# Designing a minibinder for a scallop D-dopachrome decarboxylase

The target is D-dopachrome decarboxylase from the scallop family, Pectinidae. The site spans helices and loops, and mixes charged side chains with small polar and nonpolar ones.

Target sequence: MPFIMCYTNLTKDKLPDEFAKWISELVSEVLTKPMEKITTTVSTDIDMMRMGSSGPTMMVQIHSIGVFDAERNPGYTEKFIKAIHEKLEVPPNRVVLQYLPVDKVMVGNVP

Starting binder, 91 residues: PPPPANDPAFRAELRALFDRFAEADDDQDEAGQEAAAREMLVLLHDNGVEPAPRDRERFDRMAGNPGKVKAKDTDNMQVIYRLARRVLDAQ

Folding the sequences together gives this model.
Amino acid sequence: MPFIMCYTNLTKDKLPDEFAKWISELVSEVLTKPMEKITTTVSTDIDMMRMGSSGPTMMVQIHSIGVFDAERNPGYTEKFIKAIHEKLEVPPNRVVLQYLPVDKVMVGNVP
Amino acid sequence: PPPPANDPAFRAELRALFDRFAEADDDQDEAGQEAAAREMLVLLHDNGVEPAPRDRERFDRMAGNPGKVKAKDTDNMQVIYRLARRVLDAQ
Repeated sequence: MPFIMCYTNLTKDKLPDEFAKWISELVSEVLTKPMEKITTTVSTDIDMMRMGSSGPTMMVQIHSIGVFDAERNPGYTEKFIKAIHEKLEVPPNRVVLQYLPVDKVMVGNVP
Repeated sequence: PPPPANDPAFRAELRALFDRFAEADDDQDEAGQEAAAREMLVLLHDNGVEPAPRDRERFDRMAGNPGKVKAKDTDNMQVIYRLARRVLDAQ
């Protein structure tokens, strides 16, 4: 079960409608995980700094079971940065991915 | 032949494979995930399902040699998954 946490200093009105659905669909496609198993939170209008700048920034934390390693992660990063840059016009070097491997036993949910 | 996307038997088989793929993934069963992906690829191809234009070359390459498709080749998995999702979501 992937868990997605998006943090951005963009205001809510700068995000397209249904952005949580859009990012969930993007992660579902890139990680080949069903939409039905994805939970997403999007936080806007927050104070952020990256590389000494408070310009437009997005940080995406993705918790997921069994998909993250040194071989696969660079390909994910390329796809996520490209898609997010194209969707939101956040500069590619200000989109940050954090991959957080999860042990299946650490996920509590009703199937 | 008529488009297979509306065929209940095709859709049921694709759904079963899609669920098997997800189940194997949850269990970290790489071999099972790979087998399910290969079966989805063959089923989609044999039923004439058209991938998106950006995926056509990779899909055709995989369909030409399904036994070489590996679960850890994420570009290949993404193409198979994307097409299967599109068919199943088109409901």

All structures and outcomes here come from computation, and none has been measured at the bench. Each mutant is made from the best design so far, the current lead, and compared with it.

## 1. F21Y and D26E

In the binder's first helix, Phe21 rests against target Thr32, and Asp26 forms a salt bridge with target Lys37. What do F21Y and D26E do together?

The mutant scores above the start and becomes the current lead. Tyr21 keeps the packing and adds a hydrogen bond to Thr32, while the longer Glu26 keeps its bridge and reaches target Lys104. Either could explain the gain.

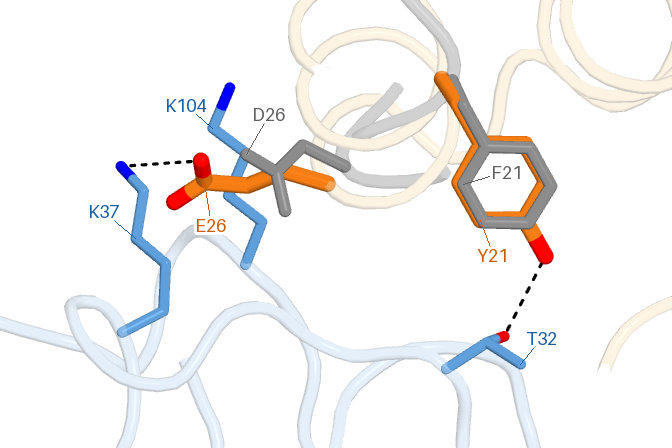
F21Y and D26E with target Thr32, Lys37 and Lys104, showing old side chains in gray, new ones in orange and target residues in blue. These views use one predicted model apiece and draw its polar contacts as dashes; the discussion ignores those that don't recur across predictions.

## 2. D25E, E26Q and Q28N

Binder Asp25 pairs with target Lys33, Glu26 pairs with Lys37, and Gln28 lies against Ile65. How do the conservative replacements D25E, E26Q and Q28N fare?

They are predicted to be deleterious. Glu25 and Asn28 keep their partners, but Gln26 only hydrogen-bonds to Lys37 and leaves Lys104. That may contribute, though binder Tyr21 and Tyr81 gain contacts and the cause is unclear.

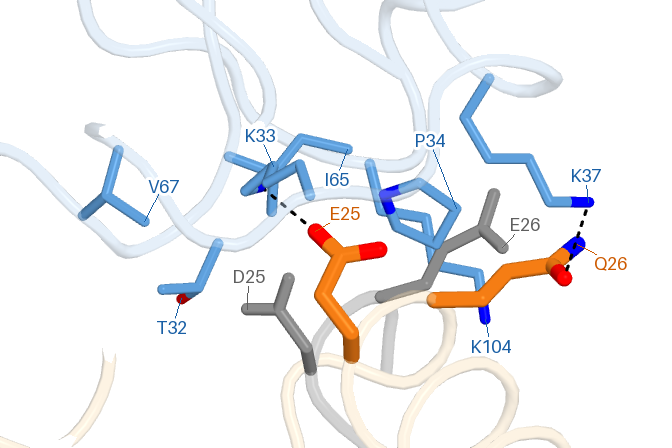
D25E and E26Q near target Lys33, Lys37 and Lys104.

## 3. K72D

Lys72, in a binder loop, lies against the target's Arg72, positive beside positive. What happens when K72D reverses the charge?

The mutant is a poorer predicted binder. Asp72 only grazes the arginine and forms no salt bridge, probably because it is too short.

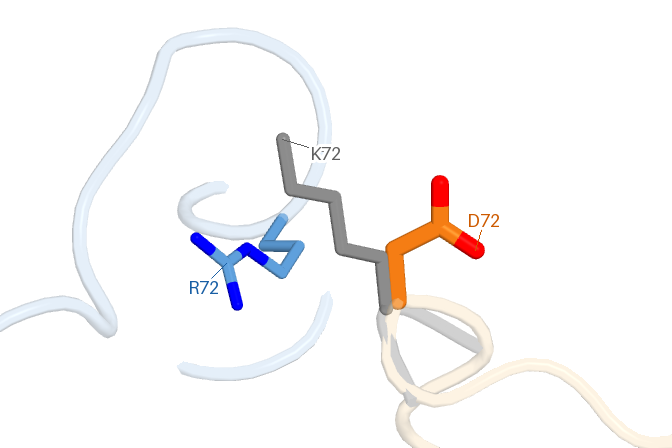
K72D beside target Arg72.

## 4. D75T and R85Y

In the binder's fourth helix, Asp75 pairs with target Lys79, while Arg85 pairs with Glu29 and hydrogen-bonds to Ser28. What follows from D75T and R85Y?

This pair scores below the current lead. Thr75 hardly reaches Lys79, and Tyr85 merely brushes target Met35. Losing the salt bridges is a plausible cause, as is a new encounter between binder Asp19 and the like-charged target Glu36.

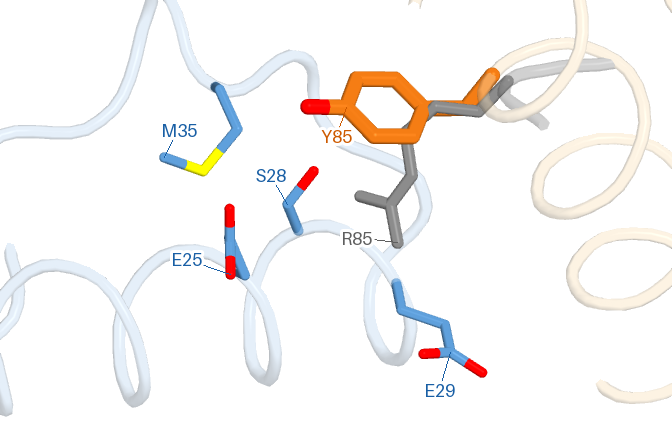
R85Y with target Ser28, Glu29 and Met35.

## 5. R54K

Arg54, in the binder's third helix, only skims target Glu29 in the current lead. Does R54K matter?

It is predicted to be neutral and is not kept. Lys54 has no lasting contact, and there was apparently little to lose.

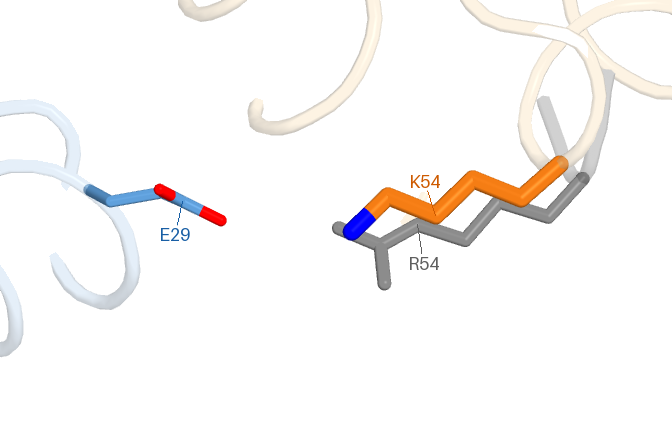
R54K near target Glu29.

## 6. R82A

Binder Arg82 lies against target Glu29 and forms a salt bridge with it. What does trimming it with R82A do?

The mutant scores level with the current lead, which stays. Ala82 loses the contact altogether, so this bridge seems dispensable, perhaps because binder Arg85 also pairs with Glu29.

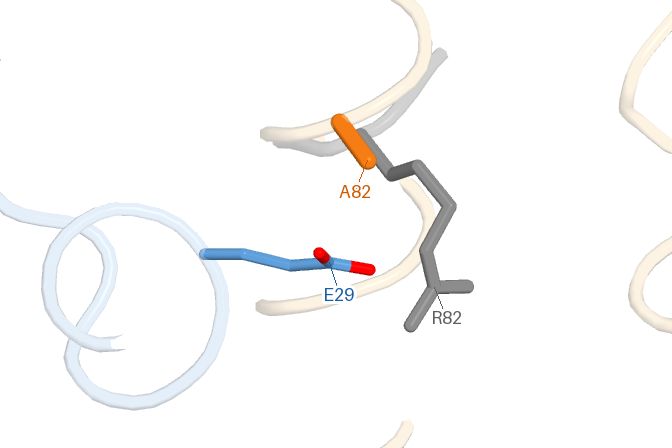
R82A near target Glu29.

## 7. Y21H and D27Q

Binder Tyr21 packs against and hydrogen-bonds to target Thr32, and Asp27 pairs with Lys104. How does the interface take Y21H and D27Q?

The result is a far poorer predicted binder. The smaller His21 scarcely meets Thr32, and neutral Gln27 offers Lys104 only a hydrogen bond. Either loss, or both, may be responsible.

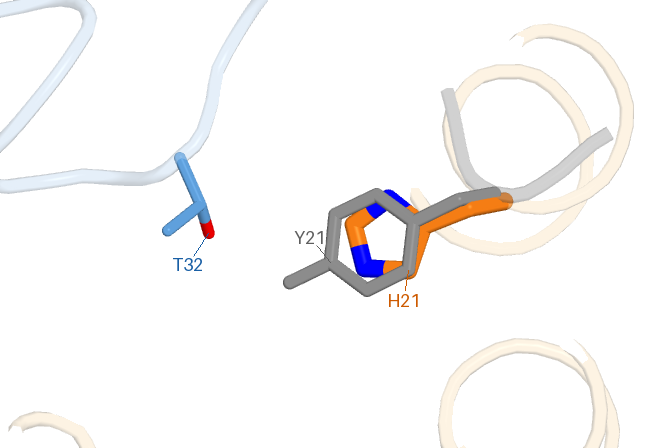
Y21H beside target Thr32.

## 8. Y21M, E26R and R82K

Binder Tyr21 holds target Thr32, Glu26 meets Lys37 and Lys104, and Arg82 pairs with Glu29. Where do Y21M, E26R and R82K leave the design?

It scores far below the current lead. Lys82 preserves its bridge, but Met21 loses Thr32, and Arg26 brings positive charge close to Lys37. The lost ring and the repulsion are the likely culprits.

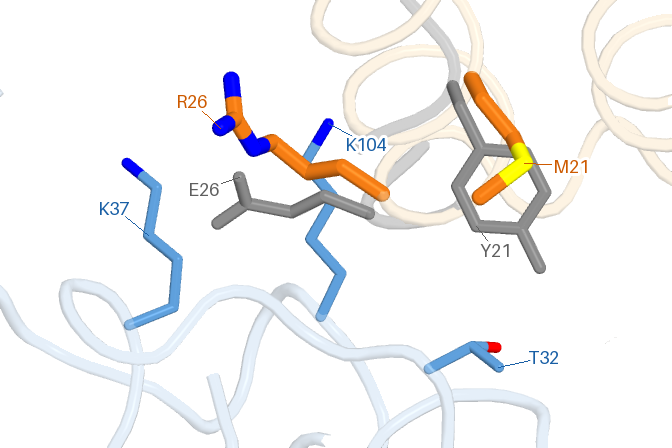
E26R and Y21M with target Thr32, Lys37 and Lys104.

## 9. Q78D and R82Y

Binder Gln78 nestles against target Val30 and Lys79, hydrogen-bonding to the former's backbone and to the lysine. Arg82 pairs with Glu29. What about Q78D with R82Y?

They are predicted to be strongly deleterious, and the binder can no longer be placed reliably. Aspartate lacks glutamine's reach and its hydrogen-bond donor, which could explain this, although the bulky tyrosine may also interfere.

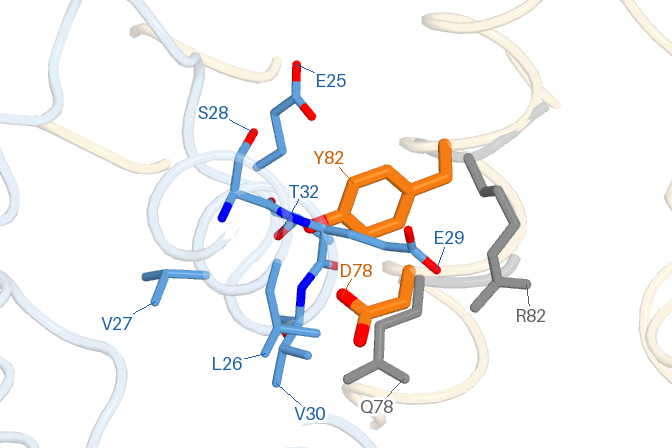
Q78D and R82Y, overlaid on the current lead's pose, near target Glu29 and Val30.

## 10. Q28I, Q78D and R85D

Binder Gln28 touches target Ile65, Gln78 holds Val30 and Lys79, and Arg85 engages Ser28 and Glu29. How do Q28I, Q78D and R85D combine?

The mutant scores far below the current lead, with no trustworthy binding position. Q78D again comes under suspicion, but an aspartate at 85 could also repel Glu29, and Q28I cannot be cleared.

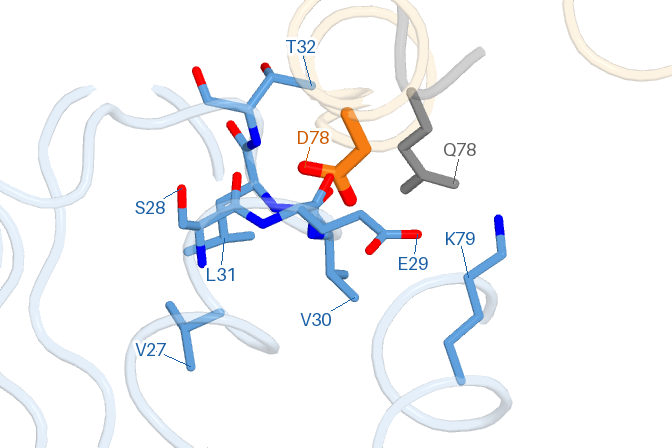
Q78D, overlaid on the current lead's pose, near target Val30 and Lys79.

## 11. D25S and E26V

Binder Asp25 and Glu26 form salt bridges with target Lys33 and Lys37, respectively. What is the effect of removing both charges with D25S and E26V?

The predicted effect is neutral, and neither is adopted. Ser25 hydrogen-bonds to Lys33, while Val26 lightly touches target Lys33, Ile65 and Lys104. These bridges appear nonessential, so lost charge alone is a doubtful explanation for mutant 2.

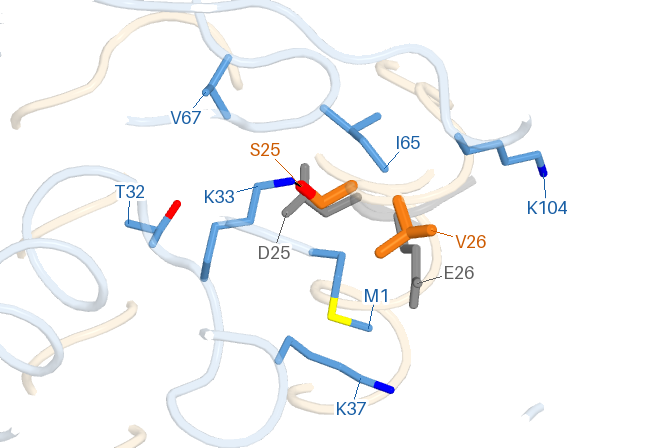
E26V and D25S with target Lys33, Lys37, Ile65 and Lys104.

## 12. R54Q and Y81E

Binder Arg54 is at the fringe of target Glu29. Tyr81 lies across target Thr32 and Lys33 and hydrogen-bonds to the lysine's backbone. What comes of R54Q and Y81E?

This is a much poorer predicted binder, and its placement is uncertain. Since Arg54 does so little, the loss of the ring at 81 is the likelier cause.

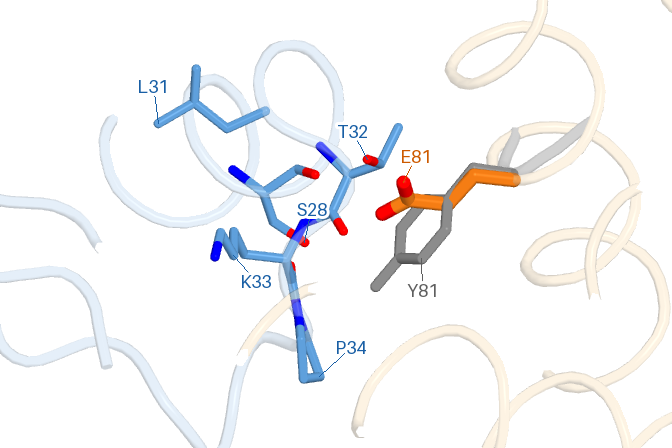
Y81E, overlaid on the current lead's pose, near target Thr32 and Lys33.

## 13. K72R

Binder Lys72 still rests against the like-charged target Arg72. How does K72R compare?

It is predicted to be beneficial and gives the new current lead. The arginine remains near the target's Arg72 but forms salt bridges with target Asp69 and Glu71. Its long reach and broad charged tip probably suit these acids, which may also explain why aspartate fared poorly.

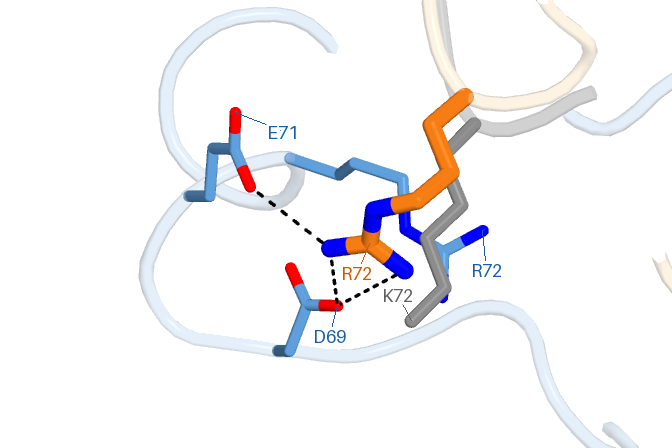
K72R with target Asp69, Glu71 and Arg72.

## 14. Y81E

Binder Tyr81 covers target Thr32 and Lys33. What does Y81E do on its own?

The mutant scores far below the current lead and again has no dependable placement. This replacement alone is therefore enough to undo the modelled interface, presumably because a flexible acid cannot supply the ring's flat packing surface.

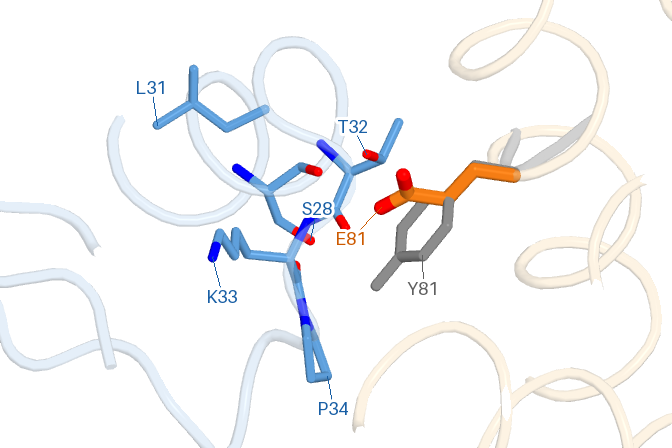
Y81E alone, overlaid on the current lead's pose, near target Thr32 and Lys33.

## 15. D25S and T74I

Binder Asp25 pairs with target Lys33, and Thr74 sits against target Arg72 and Tyr76. What do D25S and T74I bring?

The mutant is a better predicted binder and takes over as the current lead. Ile74 keeps both neighbors and adds target Gly75, and Ser25 hydrogen-bonds to Lys33. Binder Glu26 leaves Lys37 to lie against target Met1 and hydrogen-bond to its backbone. Fuller nonpolar packing at 74 may help, but its share is not isolated.

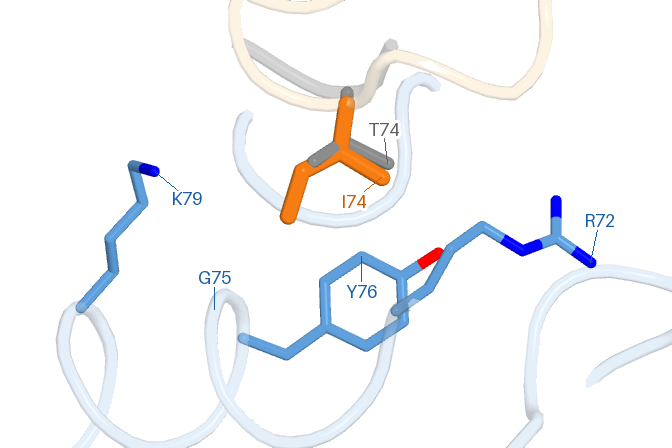
T74I with target Arg72, Gly75 and Tyr76.

## 16. R15K, G32D and Y81F

Binder Arg15 and Gly32 have no stable target contact, while Tyr81 packs against target Thr32 and Lys33 and bonds to the latter's backbone. How do R15K, G32D and Y81F perform?

They score above the current lead, and all are carried forward. Phe81 gives up the hydrogen bond, keeps the packing and extends it to target Glu29, suggesting that the ring matters more than the hydroxyl. Binder Lys15 and Asp32 stay off the target, though they could contribute indirectly.

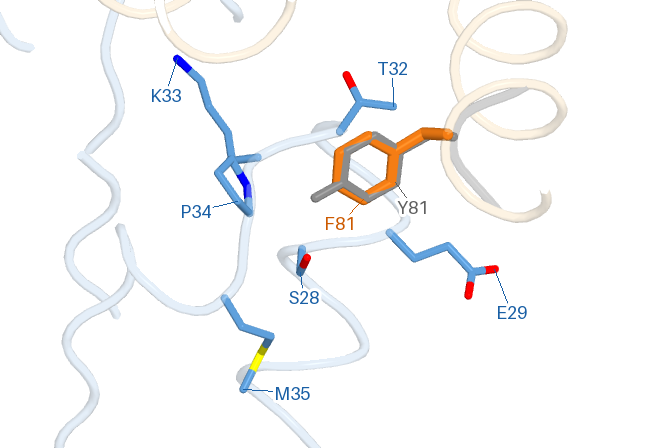
Y81F with target Glu29, Thr32 and Lys33.

## 17. R82K

Binder Arg82 retains its salt bridge and packing with target Glu29. What does R82K alone change?

The score is essentially unchanged, and arginine stays. Lys82 touches Glu29 without a bridge, and binder Phe81 loses its contact with that residue. As with alanine, the bridge seems to matter little.

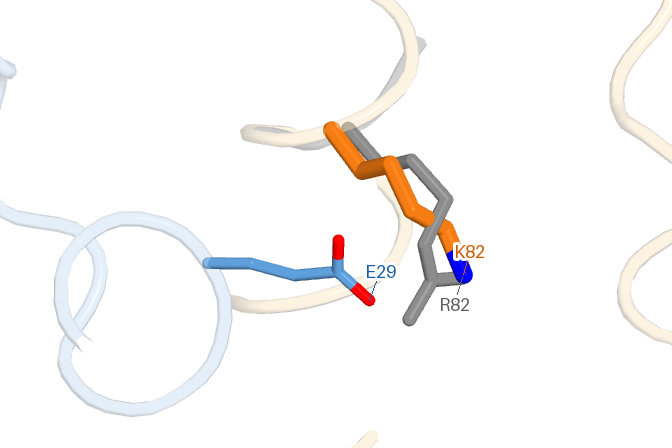
R82K beside target Glu29.

## 18. Q28Y

Gln28, in a binder loop, lies against target Ile65 and Gly66. What does the larger side chain of Q28Y do?

It is predicted to be deleterious and is dropped. Tyr28 keeps both contacts and hydrogen-bonds to the backbone of target Val102, while binder Phe18 and Glu26 gain packing. These contacts do not explain the decline.

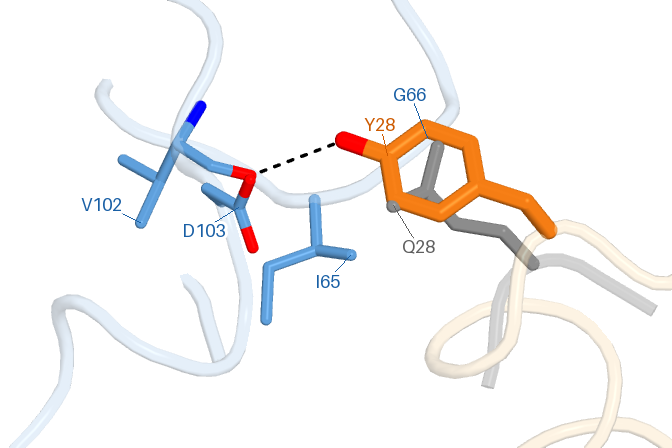
Q28Y with target Ile65, Gly66 and Val102.

## The resulting design

The overall best is mutant 16, carrying R15K, F21Y, D25S, D26E, G32D, K72R, T74I and Y81F. It scores far above the start, and its interface is predicted with confidence.

Final sequence: PPPPANDPAFRAELKALFDRYAEASEDQDEADQEAAAREMLVLLHDNGVEPAPRDRERFDRMAGNPGKVKARDIDNMQVIFRLARRVLDAQ

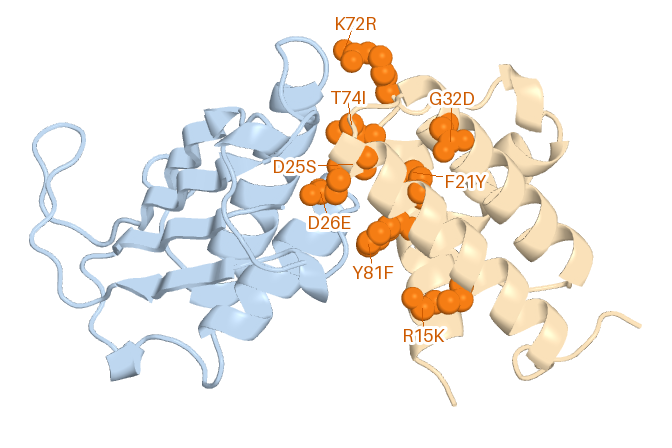
The final complex, with the target in pale blue, the binder in pale orange and side chains that differ from the start as orange spheres.

## What this target wants

The predictions favor aromatic rings around target Thr32 and Lys33, with phenylalanine or tyrosine at binder position 81 and tyrosine at 21. They also favor arginine at 72, reaching target Asp69 and Glu71, and isoleucine at 74 against target Gly75 and Tyr76. Binder Gln78 at target Val30, Asp27 at Lys104, Asp75 at Lys79 and Arg85 at Glu29 look worth keeping. The evidence for 21, 27, 74, 75, 78 and 85 comes only from combined replacements.

Binder positions 25, 26, 54 and 82 are more forgiving, and the best design uses serine at 25 and glutamate at 26. The predictions argue against glutamate at 81, aspartate at 72 and tyrosine at 28 and, less directly, against aspartate at 78 or 85, histidine or methionine at 21, and arginine at 26 among the target's lysines.